# Fitting a helical minibinder to a ricin B lectin domain

How can a small helical protein grip a surface of strands and loops, where aromatic rings lie among charged side chains and exposed backbone? Covering the rings can pay, but burying a polar group without a partner has a cost. That was the problem posed by our target, a ricin B lectin domain-containing protein from Streptomyces.

The target sequence: MKITSKVAALAAAGAALVLTTPGPSLAASSNFLVNEGGNQCLTIENASPDNGARAVQGPCVTSKSEWRFVKADEYNYRIVNVDNGKCLEIADSRKDNGAPAQQWTCVDGADTQLWDLWFSDGSGFVTNKNSDKNLEIENSSAKVGAKAQQWAYAGVTGQRWRPVMASE

The starting binder, 67 residues long: MSPLELFVRRNIRGRTKEELVEKLKKNLRESGEEEKIEEDVKELEELWDEYAEKGLLDGKEFNEIRI

The two are predicted to dock like this:
């Protein structure tokens, strides 16, 4: 069982009632999140380690563009940056279109840091639990550094994401 | 798969056709995409009929990538 920590486990992980089978989560897989508008990775501006650093799109870079998906409830996950251990969130628990996506220290119970990861045939939506809005790259831009934000479903490629396994 | 079909698959579980249509309309209005409503509702209703015919309305049989 997970102790708010990590991660994965074996039945014999005593203290850890893992609910889990042996194998697939032993190494805590990480993923790139590739935006289908510009075919670039979700990352953090300037690779900053700081709270409030803005999520943007950019080159897919080991550790800095890698995210671990940590299950928090039946449908929702924390999206944790491998480089610094911070959680993807929508700033200030905002519920409006255009609210910035950013990283922040992971906070238990913070719905703005929880995301429904729904992928079908390798592509899908990343939807904020707090607002029910989709993570998107502004204007479906193809520019490096284009900013991530939330927006209501719009049927545009900037709201579609493809998880690509980065490491095991 | 189209963005609309993905939206339908994600949101169909536990909803009636009318509830799903209203969720789509609400989203398109909020996103500033009102001009898509007529065409997208028509496509949604066609997808609904297809899924009803195939026994897929409970949403349990859609492929999902486990994370």
């Amino acid at each position: 069982m997970k102790i708010t920590s990590k991660v994965a486990a074996l039945a014999a992980a005593g203290a850890a009632l893992v609910l889990t089978t042996p194998g697939p989560s032993l190494a805590a897989s990480s993923n790139f999140l590739v935006n289908e508008g510009g075919n670039q990775c979700l990352t953090i501006e300037n690779a900053s380690p700081d709270n409030g650093a803005r999520a943007v799109q950019g080159p897919c870079v080991t550790s800095k563009s890698e995210w671990r998906f940590v299950k928090a409830d039946e449908y929702n996950y924390r999206i944790v940056n491998v480089d610094n251990g911070k959680c993807l969130e929508i700033a200030d628990s905002r519920k409006d279109n255009g609210a910035p996506a950013q990283q922040w220290t992971c906070v238990d119970g913070a719905d703005t840091q929880l995301w429904d990861l729904w992928f079908s045939d390798g592509s899908g939506f990343v939807t904020n639990k707090n607002s029910d809005k989709n993570l998107e790259i502004e204007n479906s831009s193809a520019k490096v550094g284009a900013k991530a934000q939330q927006w209501a479903y719009a049927g545009v490629t900037g709201q579609r994401w493809r998880p690509v396994m980065a490491s095991e | 798969m189209s963005p609309l079909e993905l939206f339908v698959r994600r949101n169909i579980r536990g909803r009636t056709k009318e509830e799903l249509v209203e969720k789509l309309k609400k989203n398109l209005r909020e996103s500033g995409e009102e001009e898509k409503i007529e065409e997208d509702v028509k496509e949604l209703e066609e997808l609904w009929d297809e899924y009803a015919e195939k026994g897929l309305l409970d949403g349990k049989e859609f492929n999902e990538i486990r994370i």

Every structure and outcome here was computed, and nothing was measured. Each variant carried replacements in the binder and was compared with the baseline, the best design up to that point.

## 1. Leu6, Phe7 and Arg10

We began in the first helix with p.Leu6Phe, p.Phe7Glu and p.Arg10Met. Leu6 had rested on the target's Gly124 and Phe125, and Phe7 on its Tyr153. Arg10 had paired with the target's Asp116, hydrogen-bonded to Thr127 and lain against Trp118 and Phe125.

This binder was predicted to stick far worse than the baseline, and no reliable pose emerged. Losing both an aromatic contact and a salt bridge could explain that, though the replacements could not be separated.

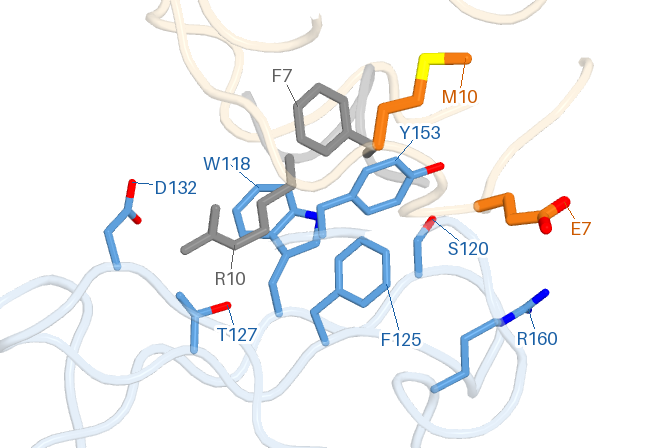
Replacements p.Arg10Met and p.Phe7Glu, overlaid on the earlier pose near target Trp118, Phe125 and Tyr153, with old side chains gray, new ones orange and target residues blue. These views use one predicted model apiece and draw its polar contacts as dashes; the discussion ignores those that don't recur across predictions.

## 2. Pro3 and Lys23

Next came p.Pro3Asp and p.Lys23Asn. Pro3 had touched the target's Gly155, while Lys23, in the second helix, had formed a salt bridge with its Asp132.

With these in place, the binder greatly underperformed the baseline in the prediction and could not be placed with confidence. Asparagine is short and uncharged, so it could hardly have kept the bridge, but the new aspartate may also have mattered.

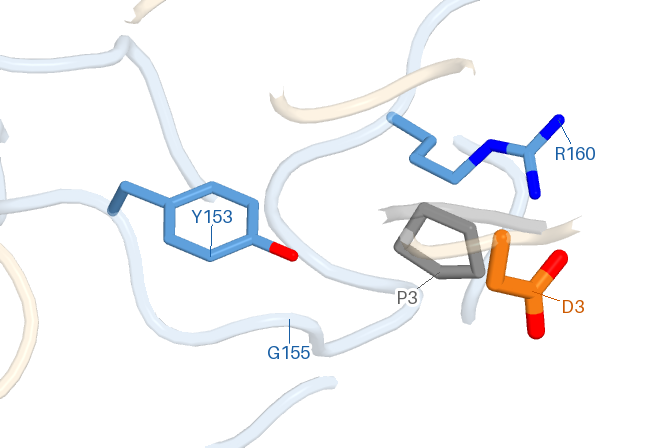
Replacement p.Pro3Asp, overlaid on the earlier pose beside target Tyr153, Gly155 and Arg160.

## 3. Arg9 and Lys23

Here p.Lys23Asn was paired with p.Arg9Ser. Arg9 had hydrogen-bonded to the target's Ser120, and Lys23 had reached its Asp132.

The variant was computed to be a far weaker binder, again without a dependable pose. Suspicion fell on the shared Asn23, although it was never tested alone.

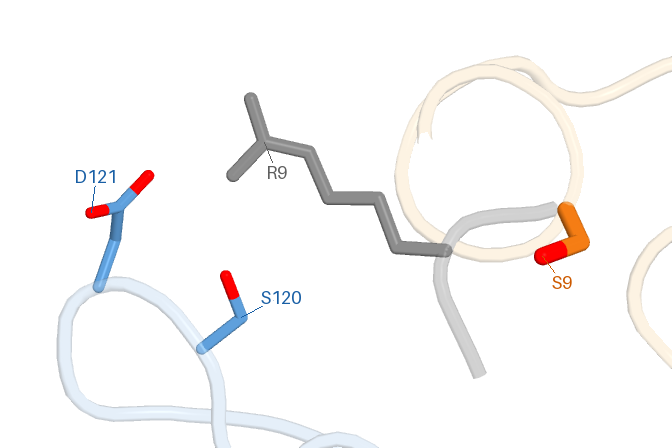
Replacement p.Arg9Ser near target Ser120 and Asp121.

## 4. Phe7 and Arg10

This variant combined p.Phe7Glu with p.Arg10Trp, changing the ring against the target's Tyr153 and the charge facing its Asp116.

The pair was predicted to be highly detrimental to binding, and the pose was uncertain. Tryptophan offers ample surface but no positive charge, and glutamate is a poor cover for an aromatic ring; either could have been responsible.

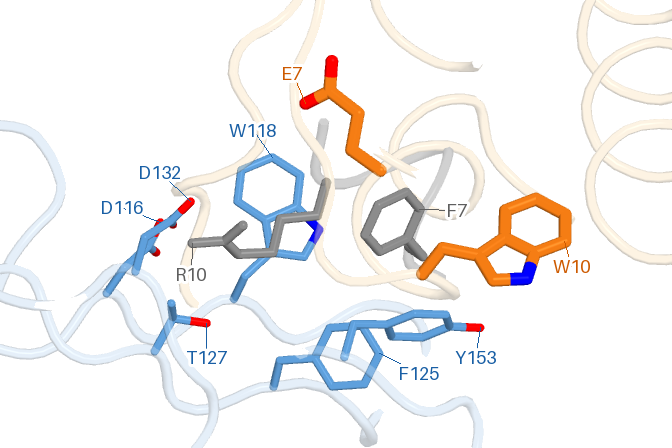
Replacements p.Arg10Trp and p.Phe7Glu, overlaid on the earlier pose near target Asp116, Trp118 and Tyr153.

## 5. Leu6 and Glu30

We turned to p.Leu6Ile and p.Glu30Leu. Leu6 had sat on the target's Gly124 and Phe125, and the backbone of Glu30 had hydrogen-bonded to its Asn97.

The computed effect was strongly unfavorable for binding, with no trustworthy pose. Isoleucine branches nearer the backbone and might have fitted badly, or leucine might have disliked the polar surroundings at 30.

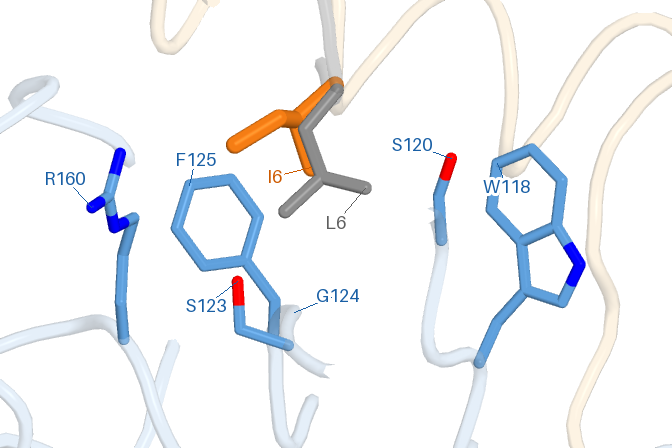
Replacement p.Leu6Ile near target Gly124, Phe125 and Arg160.

## 6. Leu4

The replacement p.Leu4Phe enlarged a first-helix residue whose backbone had hydrogen-bonded to the target's Tyr153.

For this variant, we expected weaker binding than the baseline's. The backbone bond survived, but the ring found no partner of its own, and the binder's Ser31 and Lys36 lost contacts with the target's Ala152 and Ala154. Other contacts appeared, so the cause was unclear.

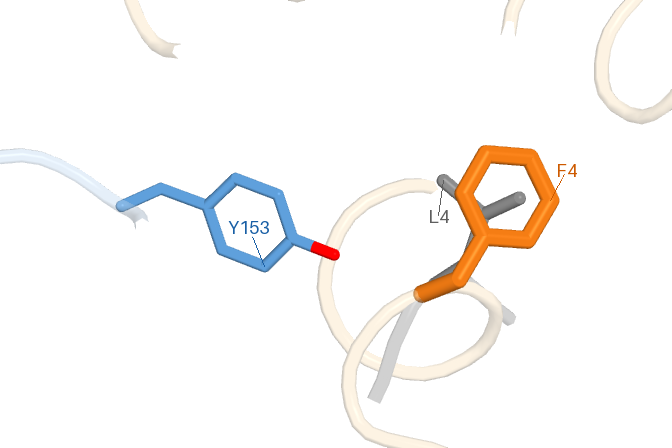
Replacement p.Leu4Phe beside target Tyr153.

## 7. Ser31

The replacement p.Ser31Ala removed a hydroxyl from the second helix. Ser31 had nestled against the target's Ala152 and Ala154, hydrogen-bonding to Trp151 and to the backbone of Tyr153.

The binder bearing it was predicted to stick better, and became the baseline. Ala31 kept the packing and its backbone bond to Trp151, but gave up the bond to Tyr153. A small nonpolar group apparently suited this spot between alanines. The binder's Lys23 also lost its salt bridge, suggesting that the bridge was dispensable here.

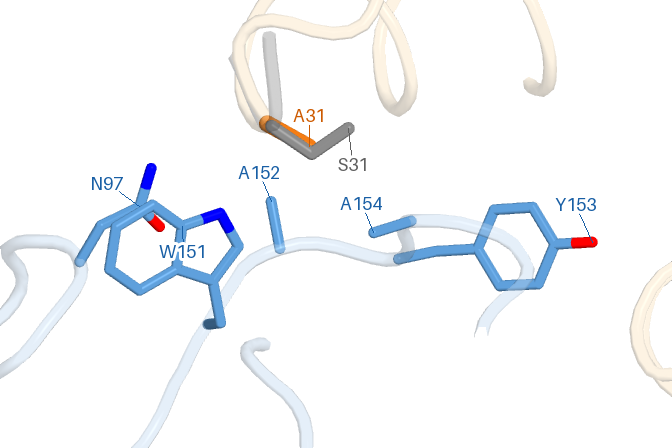
Replacement p.Ser31Ala among target Trp151, Ala152, Tyr153 and Ala154.

## 8. Ile65

In the fourth helix, p.Ile65Asp changed a residue that had only grazed the target's Leu117 and Phe119.

With it in place, the binder roughly matched the baseline's predicted binding, and it was not kept. Asp65 settled against the target's Trp118 and Ser120 and made a backbone-to-backbone hydrogen bond with Phe119. Contacts lost by the binder's Pro3 and Leu6 may have offset those gains.

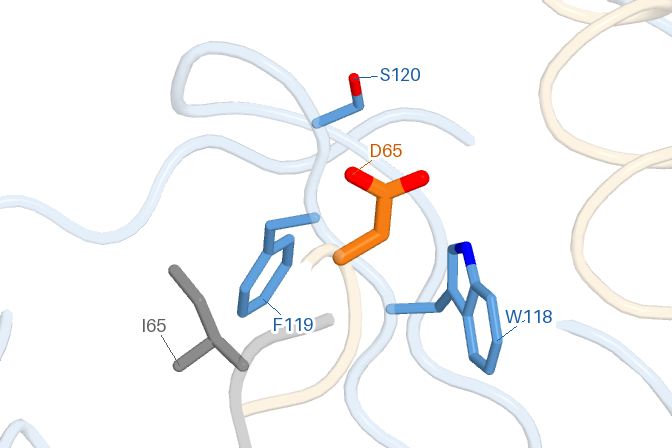
Replacement p.Ile65Asp near target Trp118, Phe119 and Ser120, with the old binder overlaid on the new pose.

## 9. Pro3 and Glu33

Next were p.Pro3Ser and p.Glu33Lys. Pro3 had lain on the target's Gly155 and Val156, its backbone bonded to Tyr153. Glu33, in a loop, had touched the target's Ala154.

This variant was modelled as a stronger binder, and both replacements were carried forward. Ser3 left Val156 but hydrogen-bonded to the target's Arg160, while Lys33 still touched Ala154. The new bond was a plausible benefit, though the charge reversal could also have helped.

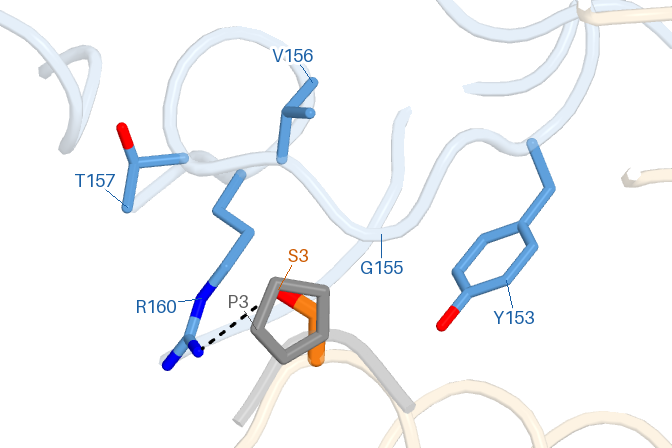
Replacement p.Pro3Ser near target Tyr153, Gly155, Val156 and Arg160.

## 10. Trp48

The replacement p.Trp48Tyr altered a third-helix residue with no lasting target contact.

It was predicted to be about neutral for binding, and the baseline stayed. Tyr48 also remained off the interface, which probably explained the tolerance.

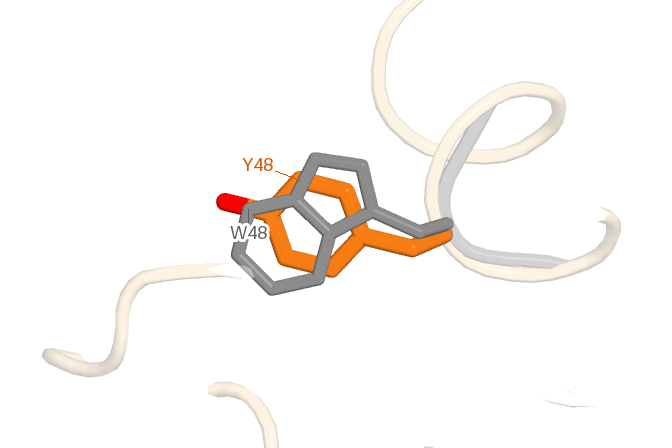
Replacement p.Trp48Tyr, with no target residue near enough to draw.

## 11. Phe62, Asn63 and Ile65

The fourth helix received p.Phe62Leu, p.Asn63Glu and p.Ile65Asp. The backbone of Phe62 had bonded to the target's Ser120, Asn63 had bonded to its Trp118, and Ile65 had skimmed Tyr77 and Leu117 through Phe119.

The computed effect was favorable for binding, making this the baseline. Leu62 brushed Trp118 and Glu63 leaned on it. Asp65 hydrogen-bonded to Trp118, lay along Trp118 through Ser120, and paired backbones with Phe119. Since Asp65 alone had been neutral on an earlier baseline, the gain may have needed its neighbors.

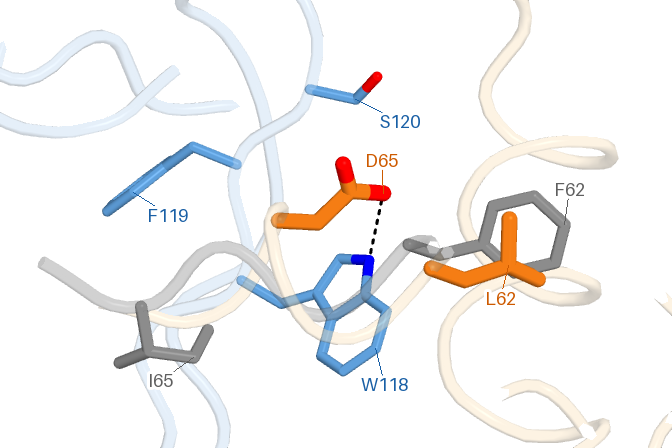
Replacements p.Ile65Asp and p.Phe62Leu near target Trp118, Phe119 and Ser120, with the old binder overlaid on the new pose.

## 12. Ala31 and Leu62

Both p.Ala31Ile and p.Leu62Tyr added bulk. Ala31 had fitted against the target's Ala152 and Ala154, while Leu62 had scarcely reached its Trp118.

We expected binding far weaker than the baseline's. Tyr62 packed against Trp118, but Ile31 traded Ala152 for Trp151, and the binder's Ser3 and Leu28 came off the target's Tyr153. Isoleucine may have wedged the surfaces apart, though the tyrosine could not be cleared of blame.

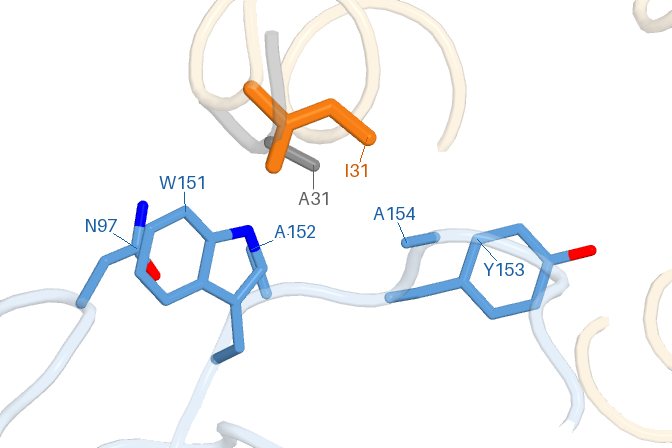
Replacement p.Ala31Ile near target Trp151, Ala152, Tyr153 and Ala154.

## 13. Phe7 and Arg10

Then came p.Phe7Ile and p.Arg10Asn. Phe7 had covered the target's Tyr153, and Arg10 by now bridged both its Asp116 and Asp132 while lying on Trp118 and Thr127.

This binder was predicted to stick far worse, with no credible pose. Isoleucine kept position 7 nonpolar, but asparagine lacked arginine's reach and charge, a likely part of the cost.

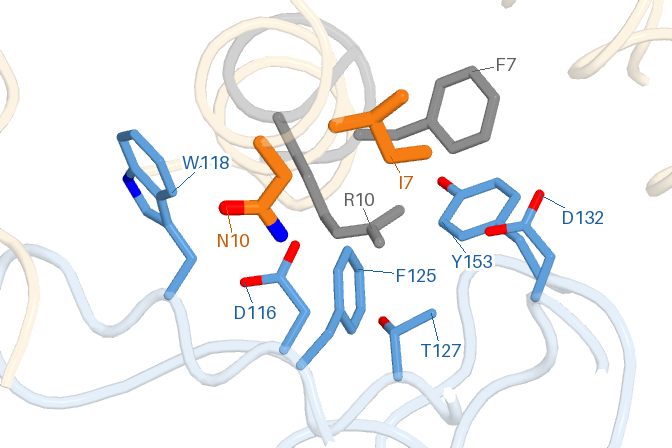
Replacements p.Arg10Asn and p.Phe7Ile near target Asp116, Trp118, Asp132 and Tyr153.

## 14. Glu30

The replacement p.Glu30Asp shortened an acid that had paired with the target's Lys133, touched Ala152 and bonded through its backbone to Asn97.

With it in place, the binder about matched the baseline in the prediction, and Glu30 stayed. Asp30 preserved those contacts and added a hydrogen bond to Asn97. Either length of acid seemed to serve.

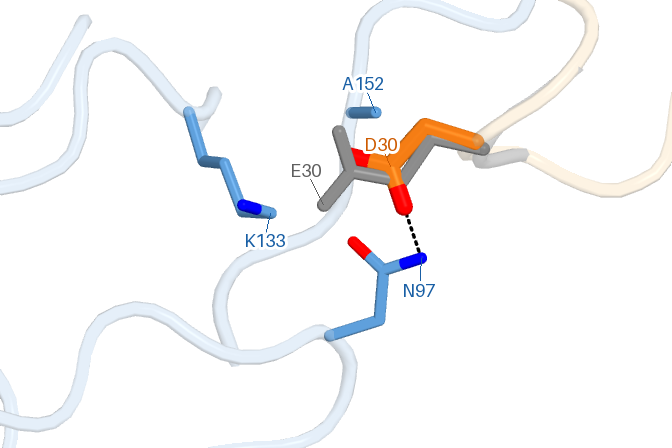
Replacement p.Glu30Asp beside target Asn97, Lys133 and Ala152.

## 15. Glu64

The replacement p.Glu64Leu removed a fourth-helix charge that had made only glancing contact with the target's Lys2.

The variant was computed to be a weaker binder. Leu64 found no consistent partner, and the neighboring Asp65 lost its bonds to the target's Trp118 and Phe119. Glu64 may therefore have helped indirectly, by positioning this segment.

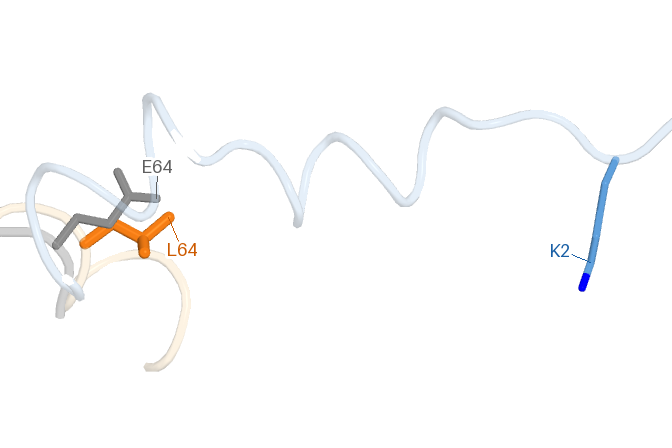
Replacement p.Glu64Leu near target Lys2.

## 16. Ser3, Phe7 and Asp65

This variant carried p.Ser3Gln, p.Phe7Met and p.Asp65Ile. Ser3 had bonded to the target's Arg160, Phe7 had rested on its Tyr153, and Asp65 had bonded to its Trp118 and Phe119.

The set was predicted to be highly detrimental to binding. Gln3 bonded to the backbone of the target's Val156 instead, Met7 stayed on Tyr153, and Ile65 packed without hydrogen bonds. The binder's Asn27 and Leu28 also lost contacts with Tyr153. Packing apparently could not make up for the lost bonds, though no replacement was isolated.

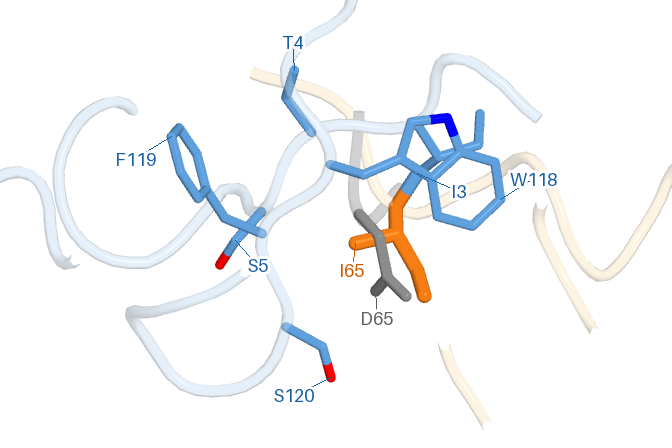
Replacement p.Asp65Ile near target Trp118, Phe119 and Ser120.

## 17. Phe7, Arg10 and Asp65

The replacements p.Phe7Tyr, p.Arg10Tyr and p.Asp65Trp changed residues that had engaged the target's Tyr153, its Asp116 and Asp132, and its Trp118 through Ser120, respectively.

The computed effect was strongly unfavorable for binding, and no convincing pose was found. Lost salt bridges, crowding by the new rings, or both could have been responsible.

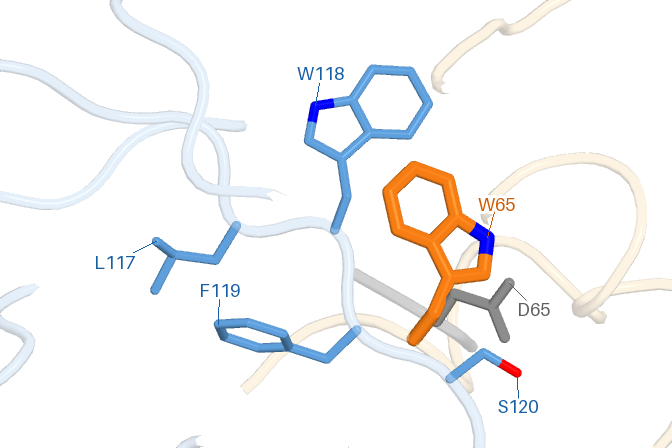
Replacement p.Asp65Trp near target Leu117, Trp118, Phe119 and Ser120.

## 18. Leu4, Arg9 and Arg10

Here we had p.Leu4Ile, p.Arg9Ser and p.Arg10Glu. Leu4's backbone had bonded to the target's Tyr153, Arg9 had grazed its Trp118 and Ser120, and Arg10 had bridged its Asp116 and Asp132.

We expected binding far weaker than the baseline's. Ile4 touched Tyr153 and Ser9 touched Trp118, but Glu10 put a negative charge beside Asp116, and the binder's Asp65 let go of Trp118. Repulsion in place of attraction was the most plausible cause, although the other replacements could have contributed.

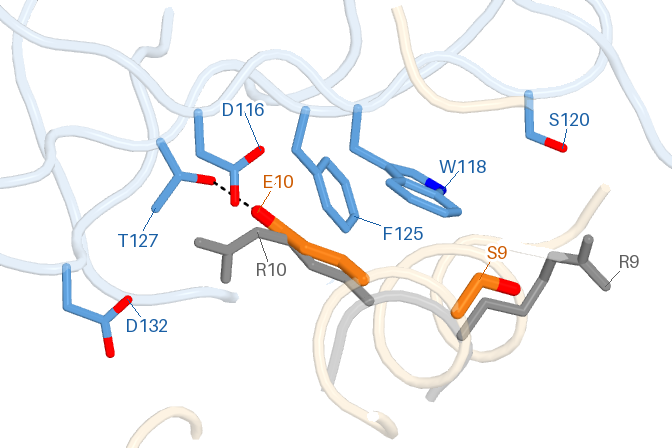
Replacements p.Arg10Glu and p.Arg9Ser near target Asp116, Trp118, Ser120 and Asp132.

## What the target asked for

The best design was variant 11, carrying p.Pro3Ser, p.Ser31Ala, p.Glu33Lys, p.Phe62Leu, p.Asn63Glu and p.Ile65Asp. It had a confidently modelled interface and was predicted to bind far better than the starting design.

Its sequence: MSSLELFVRRNIRGRTKEELVEKLKKNLREAGKEEKIEEDVKELEELWDEYAEKGLLDGKELEEDRI

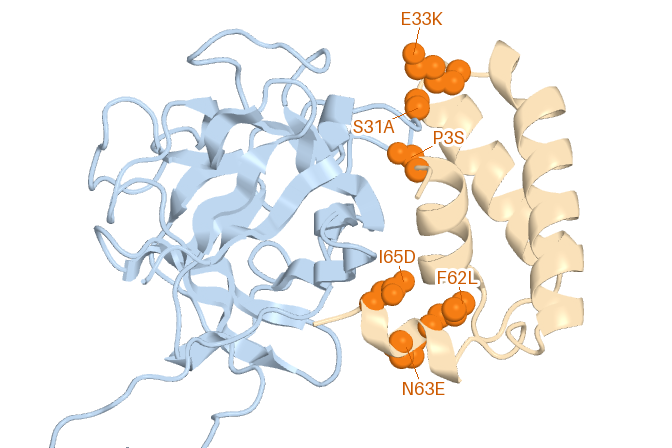
The final complex, with the target pale blue, the binder pale orange and side chains differing from the start as orange spheres.

The predictions favored surrounding the target's Tyr153 with the binder's Phe7, Leu24, Asn27 and Leu28, with leucine at binder position 6 covering the target's Gly124 and Phe125. They favored a long, positive side chain at 10, facing the target's Asp116 and Asp132. Every variant lacking Arg10 or Phe7 fared far worse, although each carried other changes too.

Elsewhere on the binder, they favored alanine at 31, an acid at 30 facing the target's Lys133, and serine at 3 near its Arg160, tested only together with Lys33. At the far end, they favored Asp65, in company with Leu62, Glu63 and Glu64, along the target's Trp118 and Phe119, while the binder's unaltered Arg66 and Ile67 reached the target's Asp116 and a hydrophobic patch around Phe69. What they argued against was phenylalanine at 4, leucine at 64 and, less directly, bulk at 31, asparagine at 23 and any loss or reversal of the positive charge at 10.